# Reading a Mixed Polar and Acidic Surface: A Nanobody Against an IF5A C-Terminal Domain

The target is the translation elongation factor IF5A C-terminal domain-containing protein from Tylenchina, a group of nematodes. Its binding site poses a mixed chemical problem. Strands rich in serine offer small polar groups around an exposed leucine, a greasy patch lies to one side, and acidic residues crowd the surrounding loops. A binder must satisfy all three without stranding a charge or burying a polar group unpaired.

Target sequence: MDVPVVKRKEYQLLSINDDSYVSLMDLDTCETKDDLKLPEGQLGDEIKQAFEKDESSISLAVVAACGEEAILGWKTMTK

The binder is a nanobody, numbered sequentially along the chain shown.

Starting binder sequence: QVQLQESGGGLVQAGGSLRLSCVASGRGASMDYTVWFRQAPGKERKFVAAIRRTRTSYAESVKGRFTISRDNAKNTVHLQMNSLKPEDTAVYYCHSYQFRYREHYWGKGTQVTVSS

A model of the two together, with the target as the first chain:
Amino acid sequence: MDVPVVKRKEYQLLSINDDSYVSLMDLDTCETKDDLKLPEGQLGDEIKQAFEKDESSISLAVVAACGEEAILGWKTMTK
Amino acid sequence: QVQLQESGGGLVQAGGSLRLSCVASGRGASMDYTVWFRQAPGKERKFVAAIRRTRTSYAESVKGRFTISRDNAKNTVHLQMNSLKPEDTAVYYCHSYQFRYREHYWGKGTQVTVSS
């Protein structure tokens, strides 16, 4: 039985759009990603507030497993 | 449509300076979140610097030497590169995200060559 593969990537948050989709960029590979929605609830509210406050760059943790992807965390990027 | 064009690259001796520009043109053009990347021969593209509004960030390898800035009136982002090293030799690419149209734009790159 194969062990499930879980992939975790960090993306820079470029924009939170009116329809709650986010625009992301992987700063290591230059890949853009536009197909995820901001999580509902407290996590999404925290990300939105941090992004709109604009004190630091926002990095989102995207976890992919079993054909699904989700935003599971965020952090500010320190200088 | 919106197009990005980089300029300001060239050949310079180590310790010298160059100033790159990235200009957005076309109807409704804006540069809301802009990132500079570079790609050395045989290597992958690497992050250099980013600017949103007035807040900036830099790769560790360029901190203190490079400065990113934005001229809103001209839809232009600049990268001032000081104390250049041979390791800075690369093609420099500008990427910009435009909030209103939710579009990503890439320039074609400008060559920077730093001789020792």

In the starting model, the binder's framework residues Phe37, Phe47 and Trp106 cover the greasy patch formed by the target's Met25, Leu27 and Cys30. CDR1 and CDR3 lie over the strands, while CDR2 faces the acidic loop around the target's Asp54. Structures and outcomes alike are computed, and no experiment has confirmed any of them. Each variant below is compared with the working design, meaning the best binder so far.

## The central strand and the first CDR2 arginine

The first variant carries Y33S, in CDR1. The binder's Tyr33 hydrogen-bonds to the target's Gln12 and rests against Leu14. Taken on its own, Y33S appears to disfavor binding strongly in the model, and the working design stays as it was. The prediction offers no dependable placement for Ser33. Serine keeps a hydroxyl but has no aromatic ring, so the likely loss is the broad surface that covers Leu14.

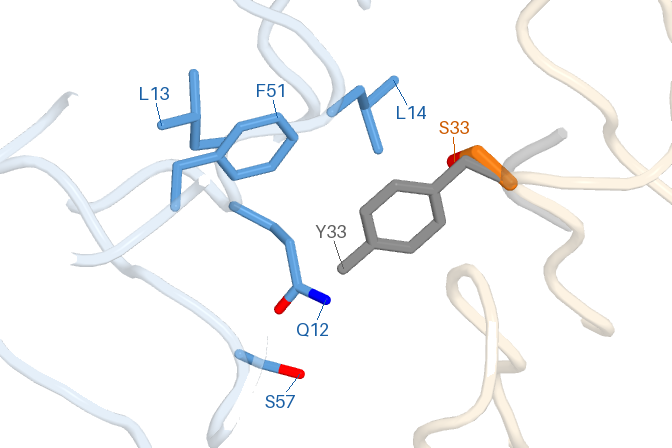
Close-up of Y33S laid onto the earlier design's pose, with the old side chain gray, the new one orange, and target residues Gln12, Leu13, Leu14, Phe51 and Ser57 blue. Only one of the repeated predictions is pictured each time, with dashes for its possible hydrogen bonds; the description keeps to bonds found in a majority of the models.

The next variant combines R52L in CDR2 with F99L in CDR3. Arg52 hydrogen-bonds to the backbone of the target's Phe51, lies against Phe51 and Asp54, and forms a salt bridge with Asp54. Phe99 rests on the target's Ser15. The R52L and F99L variant is predicted to bind the target less tightly than the working design, which is kept. Neither leucine is placed reliably. Leucine at 52 cannot pair with an acid, which may contribute, but the two substitutions arrive together and their effects cannot be separated here.

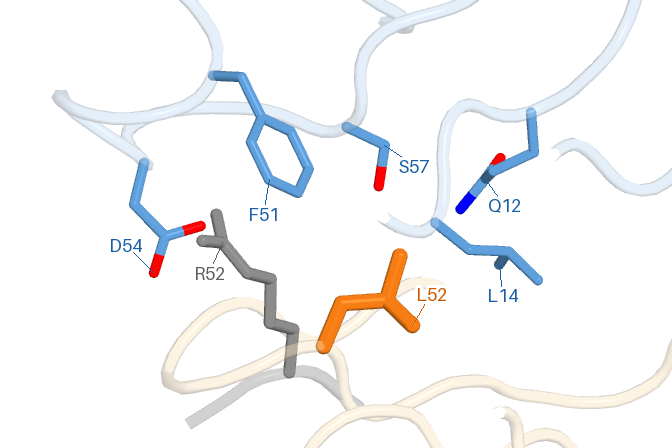
Close-up of R52L laid onto the earlier design's pose, with target residues Gln12, Leu14, Phe51, Asp54 and Ser57.

Y33D returns to the CDR1 tyrosine, with its hydrogen bond to the target's Gln12 and its contact with Leu14. Probably, Y33D leaves the binder binding the target much less tightly, so the working design is unchanged. The new residue's contacts cannot be read with any confidence. Aspartate is small and charged, a poor expected partner for a leucine.

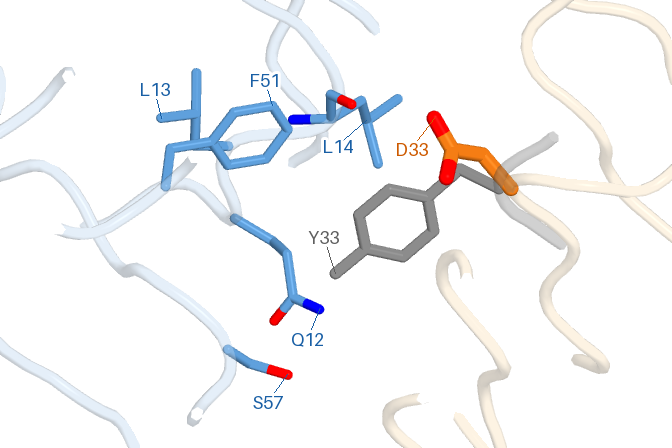
Close-up of Y33D laid onto the earlier design's pose, with target residues Gln12, Leu13, Leu14, Phe51 and Ser57.

## CDR3 over the serine-lined strands

Y97H changes a tyrosine at the heart of CDR3. Tyr97 covers the target's Leu14, Ser15 and Ser23, and hydrogen-bonds to Asn17 and Ser23. The Y97H variant should bind the target far more tightly than the working design, and it becomes the new working design. His97 still lies against Leu14 and Ser23, and now hydrogen-bonds to Ser15 and Ser23, giving up Asn17. A plausible reason is that the smaller polar ring suits a surface lined with serines.

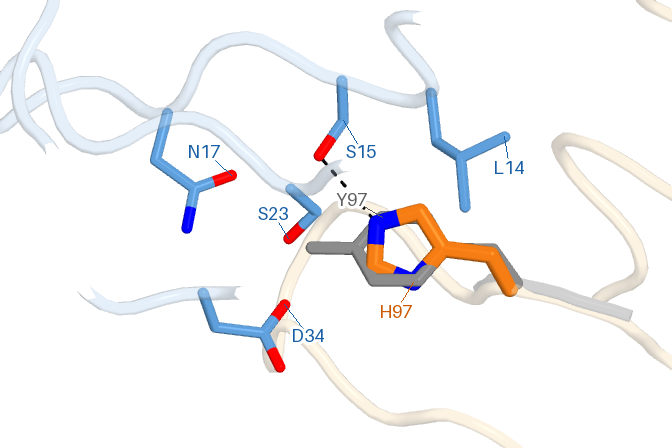
Close-up of Y97H, with target residues Leu14, Ser15, Asn17, Ser23 and Asp34.

## CDR2 along the acidic loop

R55K exchanges one basic side chain for another. Arg55 runs along the target's Asp54, Glu55, Ser56 and Ser57, with a salt bridge to Asp54 and a hydrogen bond to Ser57. The R55K substitution is predicted to reduce affinity for the target, and the working design stands. Lys55 touches only Asp54 and Glu55, hydrogen-bonds to the backbone of Glu55, and sits near the target's Lys79. The binder's neighboring Arg53 gains a contact with Asp54. The likely cost is the lost salt bridge, together with repulsion between two positive charges.

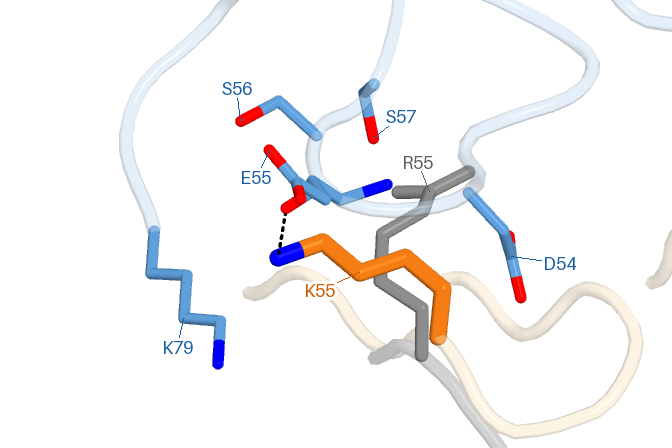
Close-up of R55K, with target residues Asp54, Glu55, Ser56, Ser57 and Lys79.

R52Y replaces the arginine that hydrogen-bonds to the backbone of the target's Phe51, leans on Phe51 and Asp54, and holds a salt bridge with Asp54. For R52Y on the target, the prediction is a probable impairment, and a large one; the working design is retained. Where Tyr52 would settle is unclear in the model. Tyrosine can offer an aromatic surface and a hydroxyl, but no positive charge for Asp54, which probably matters here.

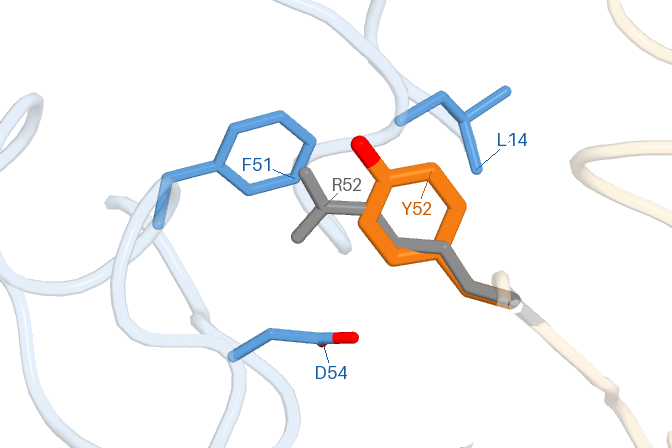
Close-up of R52Y laid onto the earlier design's pose, with target residues Leu14, Phe51 and Asp54.

R55H revisits the arginine that spans the target's Asp54 to Ser57 and pairs with Asp54. Taken on its own, R55H appears to be binding-neutral in the model, so it is not carried forward. His55 covers the same four residues and hydrogen-bonds to both the side chain and the backbone of the target's Ser57. Arg53 gains a contact with Asp54, and the backbone of the binder's Thr54 hydrogen-bonds to Asp54. These polar contacts may offset the missing salt bridge.

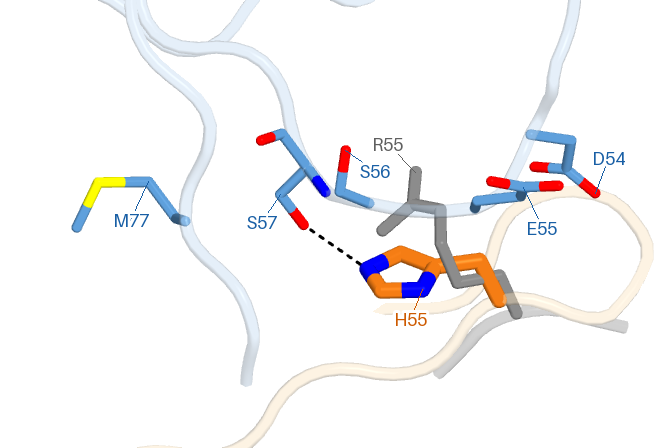
Close-up of R55H, with target residues Asp54, Glu55, Ser56, Ser57 and Met77.

R55M puts an uncharged, flexible side chain in that same place, where Arg55 has its salt bridge with the target's Asp54 and its hydrogen bond to Ser57. The R55M variant of this binder is predicted to bind the target more tightly than the working design, and it takes over that role. Met55 still spans Asp54 through Ser57, and its backbone hydrogen-bonds to Asp54. Thr54 now hydrogen-bonds to Asp54 through both backbone and side chain, and Arg53 touches Asp54, while Arg52 loses some of its contact there. Perhaps a neutral chain covers this strip without having to keep its own charge paired.

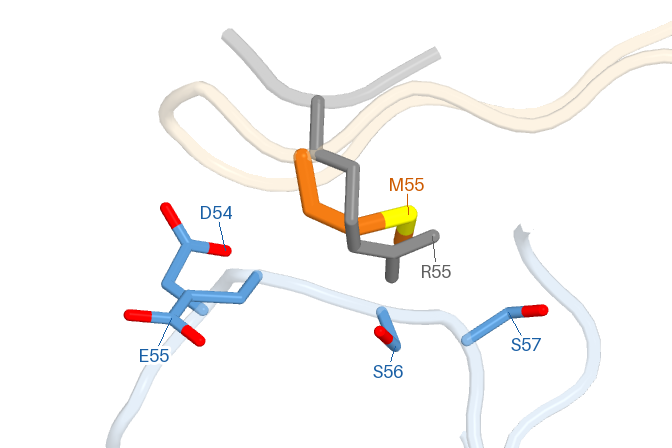
Close-up of R55M, with target residues Asp54, Glu55, Ser56 and Ser57.

S57D lies at the end of CDR2, where the binder's Ser57 makes only glancing contact with the target's own Ser57. Probably, S57D leaves the binder binding the target just as tightly, and the working design is kept. Asp57 touches and hydrogen-bonds to the target's Ser57, and the binder's Tyr33 gains contact with Gln12. The contacts alone do not explain why these additions bring no predicted gain.

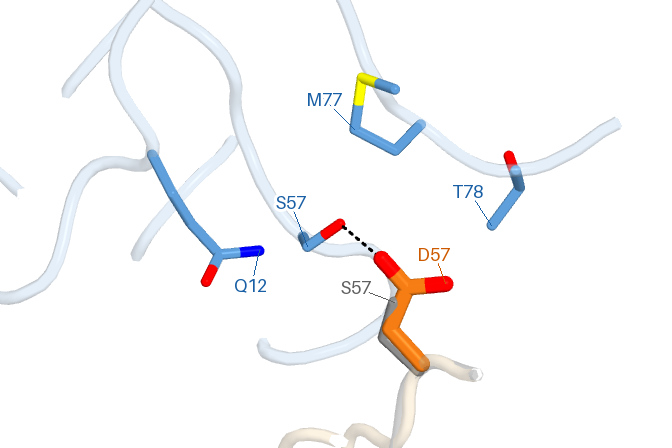
Close-up of S57D, with target residues Gln12, Ser57, Met77 and Thr78.

## The strands again, from CDR1 to the far side of CDR3

Y33P removes the hydroxyl and the aromatic ring that meet the target's Gln12 and Leu14. The Y33P variant should bind the target far less tightly than the working design, which therefore remains. The model does not settle on a trustworthy position for Pro33. Proline is nonpolar but compact and rigid, so it probably cannot replace tyrosine's reach across Leu14.

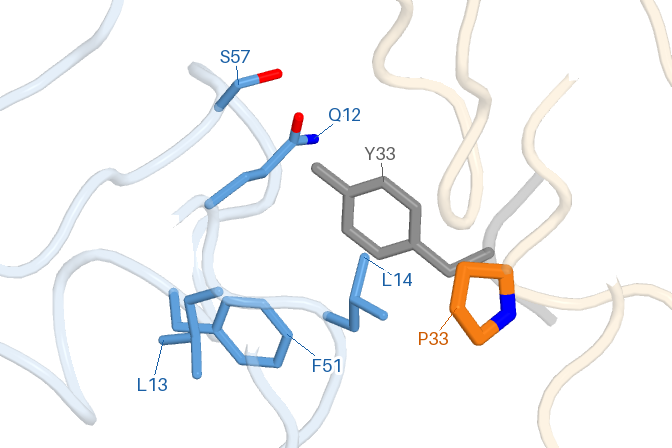
Close-up of Y33P laid onto the earlier design's pose, with target residues Gln12, Leu13, Leu14, Phe51 and Ser57.

R102Y alters the far side of CDR3, where Arg102 lies on the target's Asn17 and forms a salt bridge with Asp19. The R102Y substitution is predicted to reduce affinity for the target sharply, and the working design does not change. Tyr102 keeps the contact with Asn17 but has no salt bridge. The binder also shifts: its Phe37 leaves the target's Leu27, and Met55 loses its backbone hydrogen bond to Asp54. The missing positive charge opposite Asp19 is the likeliest cause.

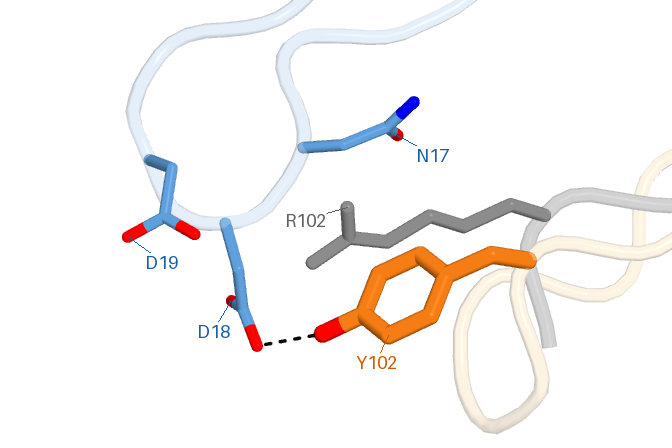
Close-up of R102Y, with target residues Asn17, Asp18 and Asp19.

H97M tests a nonpolar side chain in place of the histidine that lies on the target's Leu14 and Ser23 and hydrogen-bonds to Ser15 and Ser23. For H97M on the target, the prediction is again a probable impairment, and a large one, so His97 stays. Met97 touches only Ser23. The binder's Phe99 moves onto Leu14, and Met55 loses its backbone hydrogen bond to Asp54. Methionine probably leaves the target's serines without a good polar partner.

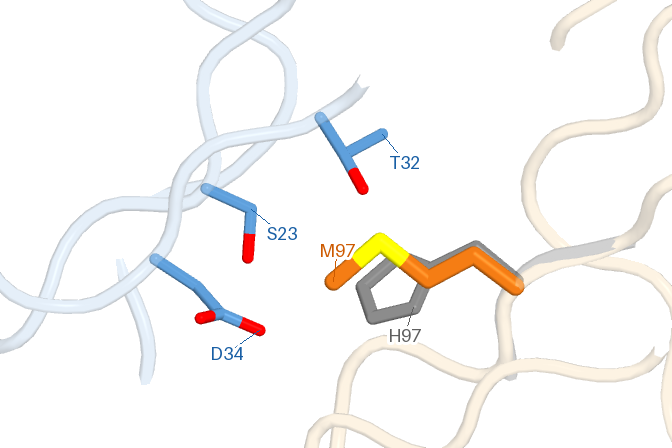
Close-up of H97M, with the old binder laid onto the new pose and target residues Ser23, Thr32 and Asp34.

S57R brings a long, charged side chain to the edge of CDR2, where the binder's Ser57 only grazes the target's Ser57. Taken on its own, S57R appears to disfavor binding in the model, and it is not adopted. The binder takes up a different pose, in which Arg57 hydrogen-bonds to the target's Gln12 and lies against Met25 and Cys30. A residue-by-residue comparison therefore means little, though the bulk and charge of arginine may fit poorly in the original arrangement.

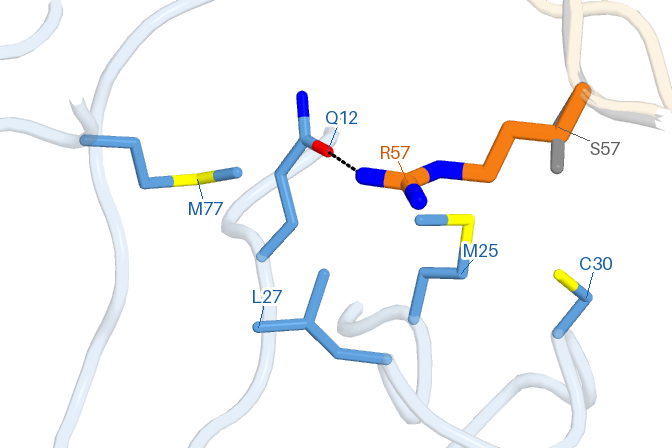
Close-up of S57R, with the old binder laid onto the new pose and target residues Gln12, Met25, Leu27, Cys30 and Met77.

R102I replaces the arginine that covers the target's Asn17 and pairs with Asp19. The R102I variant of this binder is predicted to bind the target far less tightly than the working design, which is left as it is. Ile102 has no reliable modelled position. Isoleucine is wholly nonpolar, so it can neither answer Asp19's charge nor hydrogen-bond to Asn17.

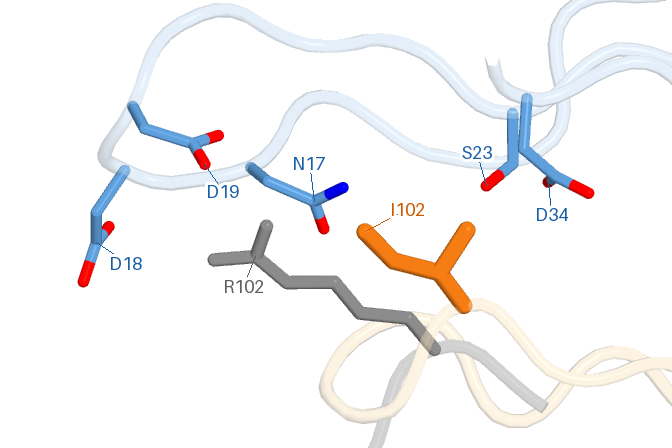
Close-up of R102I laid onto the earlier design's pose, with target residues Asn17, Asp18, Asp19, Ser23 and Asp34.

The next variant joins H97S and F99G. His97 touches the target's Leu14 and Ser23 and hydrogen-bonds to Ser15 and Ser23, while Phe99 rests on Ser15. Probably, the pair leaves the binder binding the target much less tightly, and the working design persists. Ser97 has only a faint contact with Leu14, and Gly99 only faint ones with Ser15, Asn17 and Asp18. Arg100 reaches Asp18, and Arg102 leaves Asn17 for Tyr21 and Asp34. Met55's backbone hydrogen bond to Asp54 is lost as well. Two side chains shrink at once, which plausibly leaves the strands thinly covered, but the blame cannot be divided.

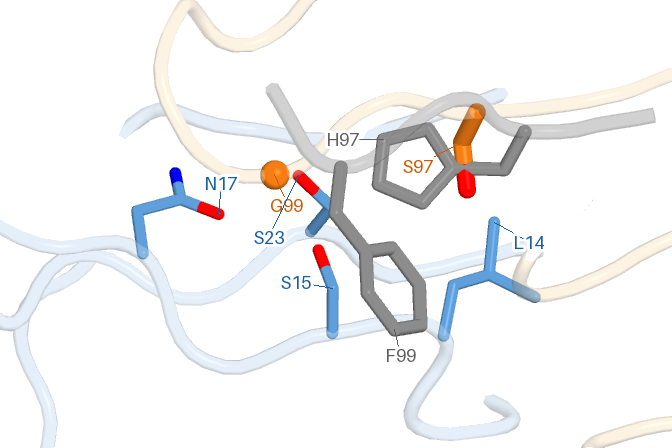
Close-up of H97S and F99G, with target residues Leu14, Ser15, Asn17 and Ser23.

## The CDR2 arginines and the edges of CDR1 and CDR3

R52V removes the arginine that hydrogen-bonds to the backbone of the target's Phe51, rests on Phe51, and forms a salt bridge with Asp54. The R52V variant should bind the target far less tightly than the working design, so Arg52 is retained. No contacts for Val52 can be trusted. Valine is short and uncharged, and probably cannot replace either polar interaction.

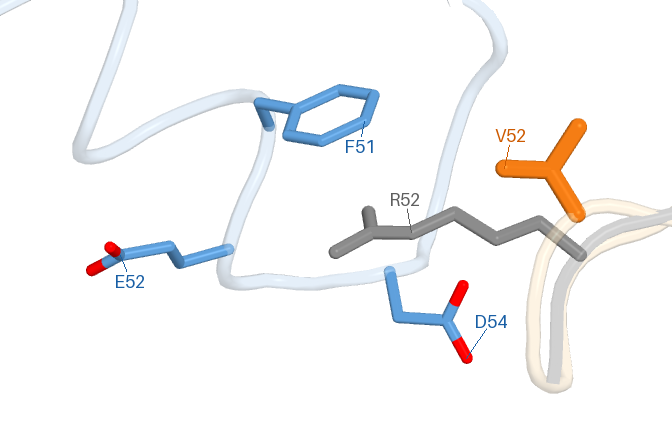
Close-up of R52V laid onto the earlier design's pose, with target residues Phe51, Glu52 and Asp54.

Y33R gives CDR1 a long, basic side chain where Tyr33 hydrogen-bonds to the target's Gln12 and covers Leu14. The Y33R substitution is predicted to reduce affinity for the target greatly, and the working design keeps its tyrosine. The placement of Arg33 is too uncertain to interpret. Arginine has length and polar groups but no aromatic ring, and its charge is probably unwelcome beside Leu14.

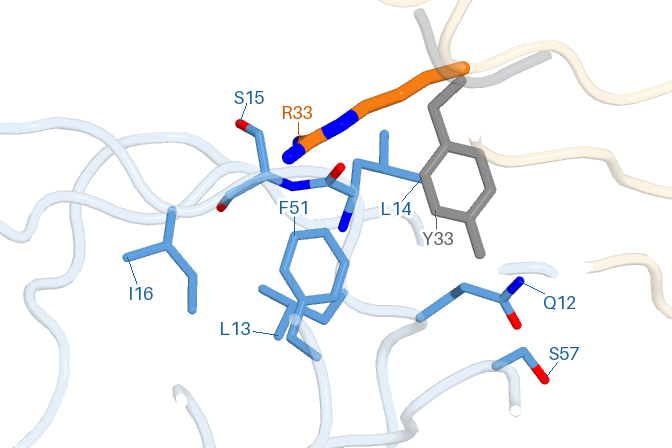
Close-up of Y33R laid onto the earlier design's pose, with target residues Gln12, Leu13, Leu14, Ser15, Ile16, Phe51 and Ser57.

Another paired variant carries G28D in CDR1 and F99L in CDR3. Gly28 has no lasting contact with the target, and Phe99 rests on Ser15. For G28D with F99L on the target, the prediction is a probable improvement, and the pair enters the working design. Asp28 still makes no lasting contact. Leu99 lies on the target's Asn17 instead of Ser15, and His97 loses its hydrogen bond to Ser23. These contacts do not account for the gain, and nothing here shows which substitution supplies it.

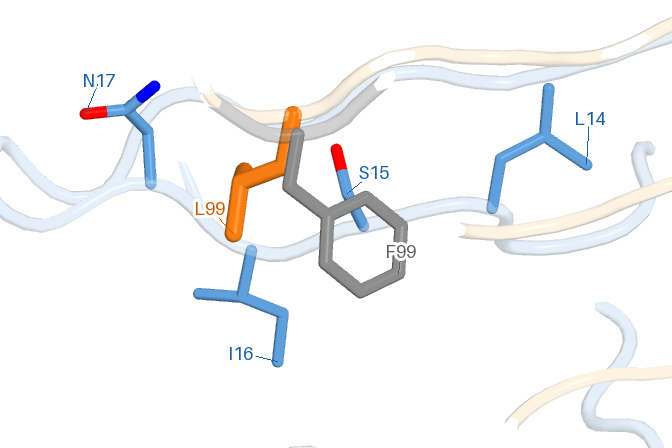
Close-up of F99L, with target residues Leu14, Ser15, Ile16 and Asn17.

R53L changes the second CDR2 arginine, which forms a salt bridge with the target's Glu52 and lies against Asp54. Taken on its own, R53L appears to disfavor binding strongly in the model, and the working design is unchanged. Leu53 has no placement firm enough to describe. A nonpolar side chain between two acids leaves their charges unanswered, which is the probable reason.

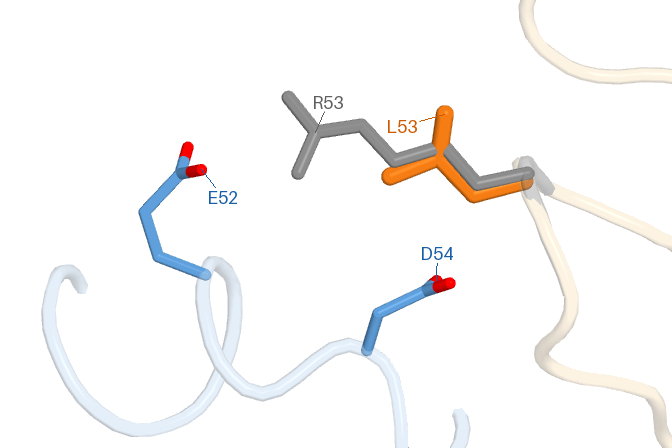
Close-up of R53L laid onto the earlier design's pose, with target residues Glu52 and Asp54.

The best design overall is thus the one carrying Y97H, R55M, G28D and F99L, and it is predicted to bind far more tightly than the starting binder.

Best binder sequence: QVQLQESGGGLVQAGGSLRLSCVASGRDASMDYTVWFRQAPGKERKFVAAIRRTMTSYAESVKGRFTISRDNAKNTVHLQMNSLKPEDTAVYYCHSHQLRYREHYWGKGTQVTVSS

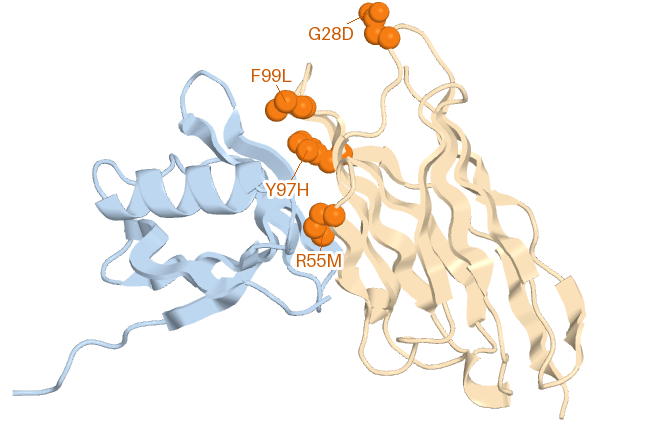
The whole final complex, with the target pale blue, the binder pale orange, and the side chains that differ from the start shown as orange spheres.

## What this target wants from a binder

The predictions favor positive charge where the target is acidic. Arginine at 52 and 53 faces the target's Glu52 and Asp54, and arginine at 102 faces Asp19. Every substitution tried at these positions is predicted to weaken binding, though R52L was tested only alongside F99L. None of the replacements was basic, so whether lysine would serve is unknown.

Position 33 favors tyrosine, whose ring covers the target's Leu14. Serine, aspartate, proline and arginine all fare far worse there, so small, rigid or charged replacements are best avoided. Position 97 favors histidine over tyrosine and methionine, consistent with a compact polar ring among serines. Serine at 97 also does badly, but only in company with F99G.

Charge is not needed everywhere in CDR2. At position 55, methionine is predicted to be better than arginine, histidine about equal to it, and lysine worse, which favors a side chain that spans the loop from Asp54 to Ser57 without approaching Lys79. At position 57, aspartate is tolerated and arginine is not.

Position 99 stays open: leucine appears in one weaker pair and one stronger pair, and glycine only in a weaker one. The value of aspartate at 28 is equally unresolved. The framework residues over the target's Met25, Leu27 and Cys30 were never varied, so keeping their greasy cover is a sensible default, not a tested lesson.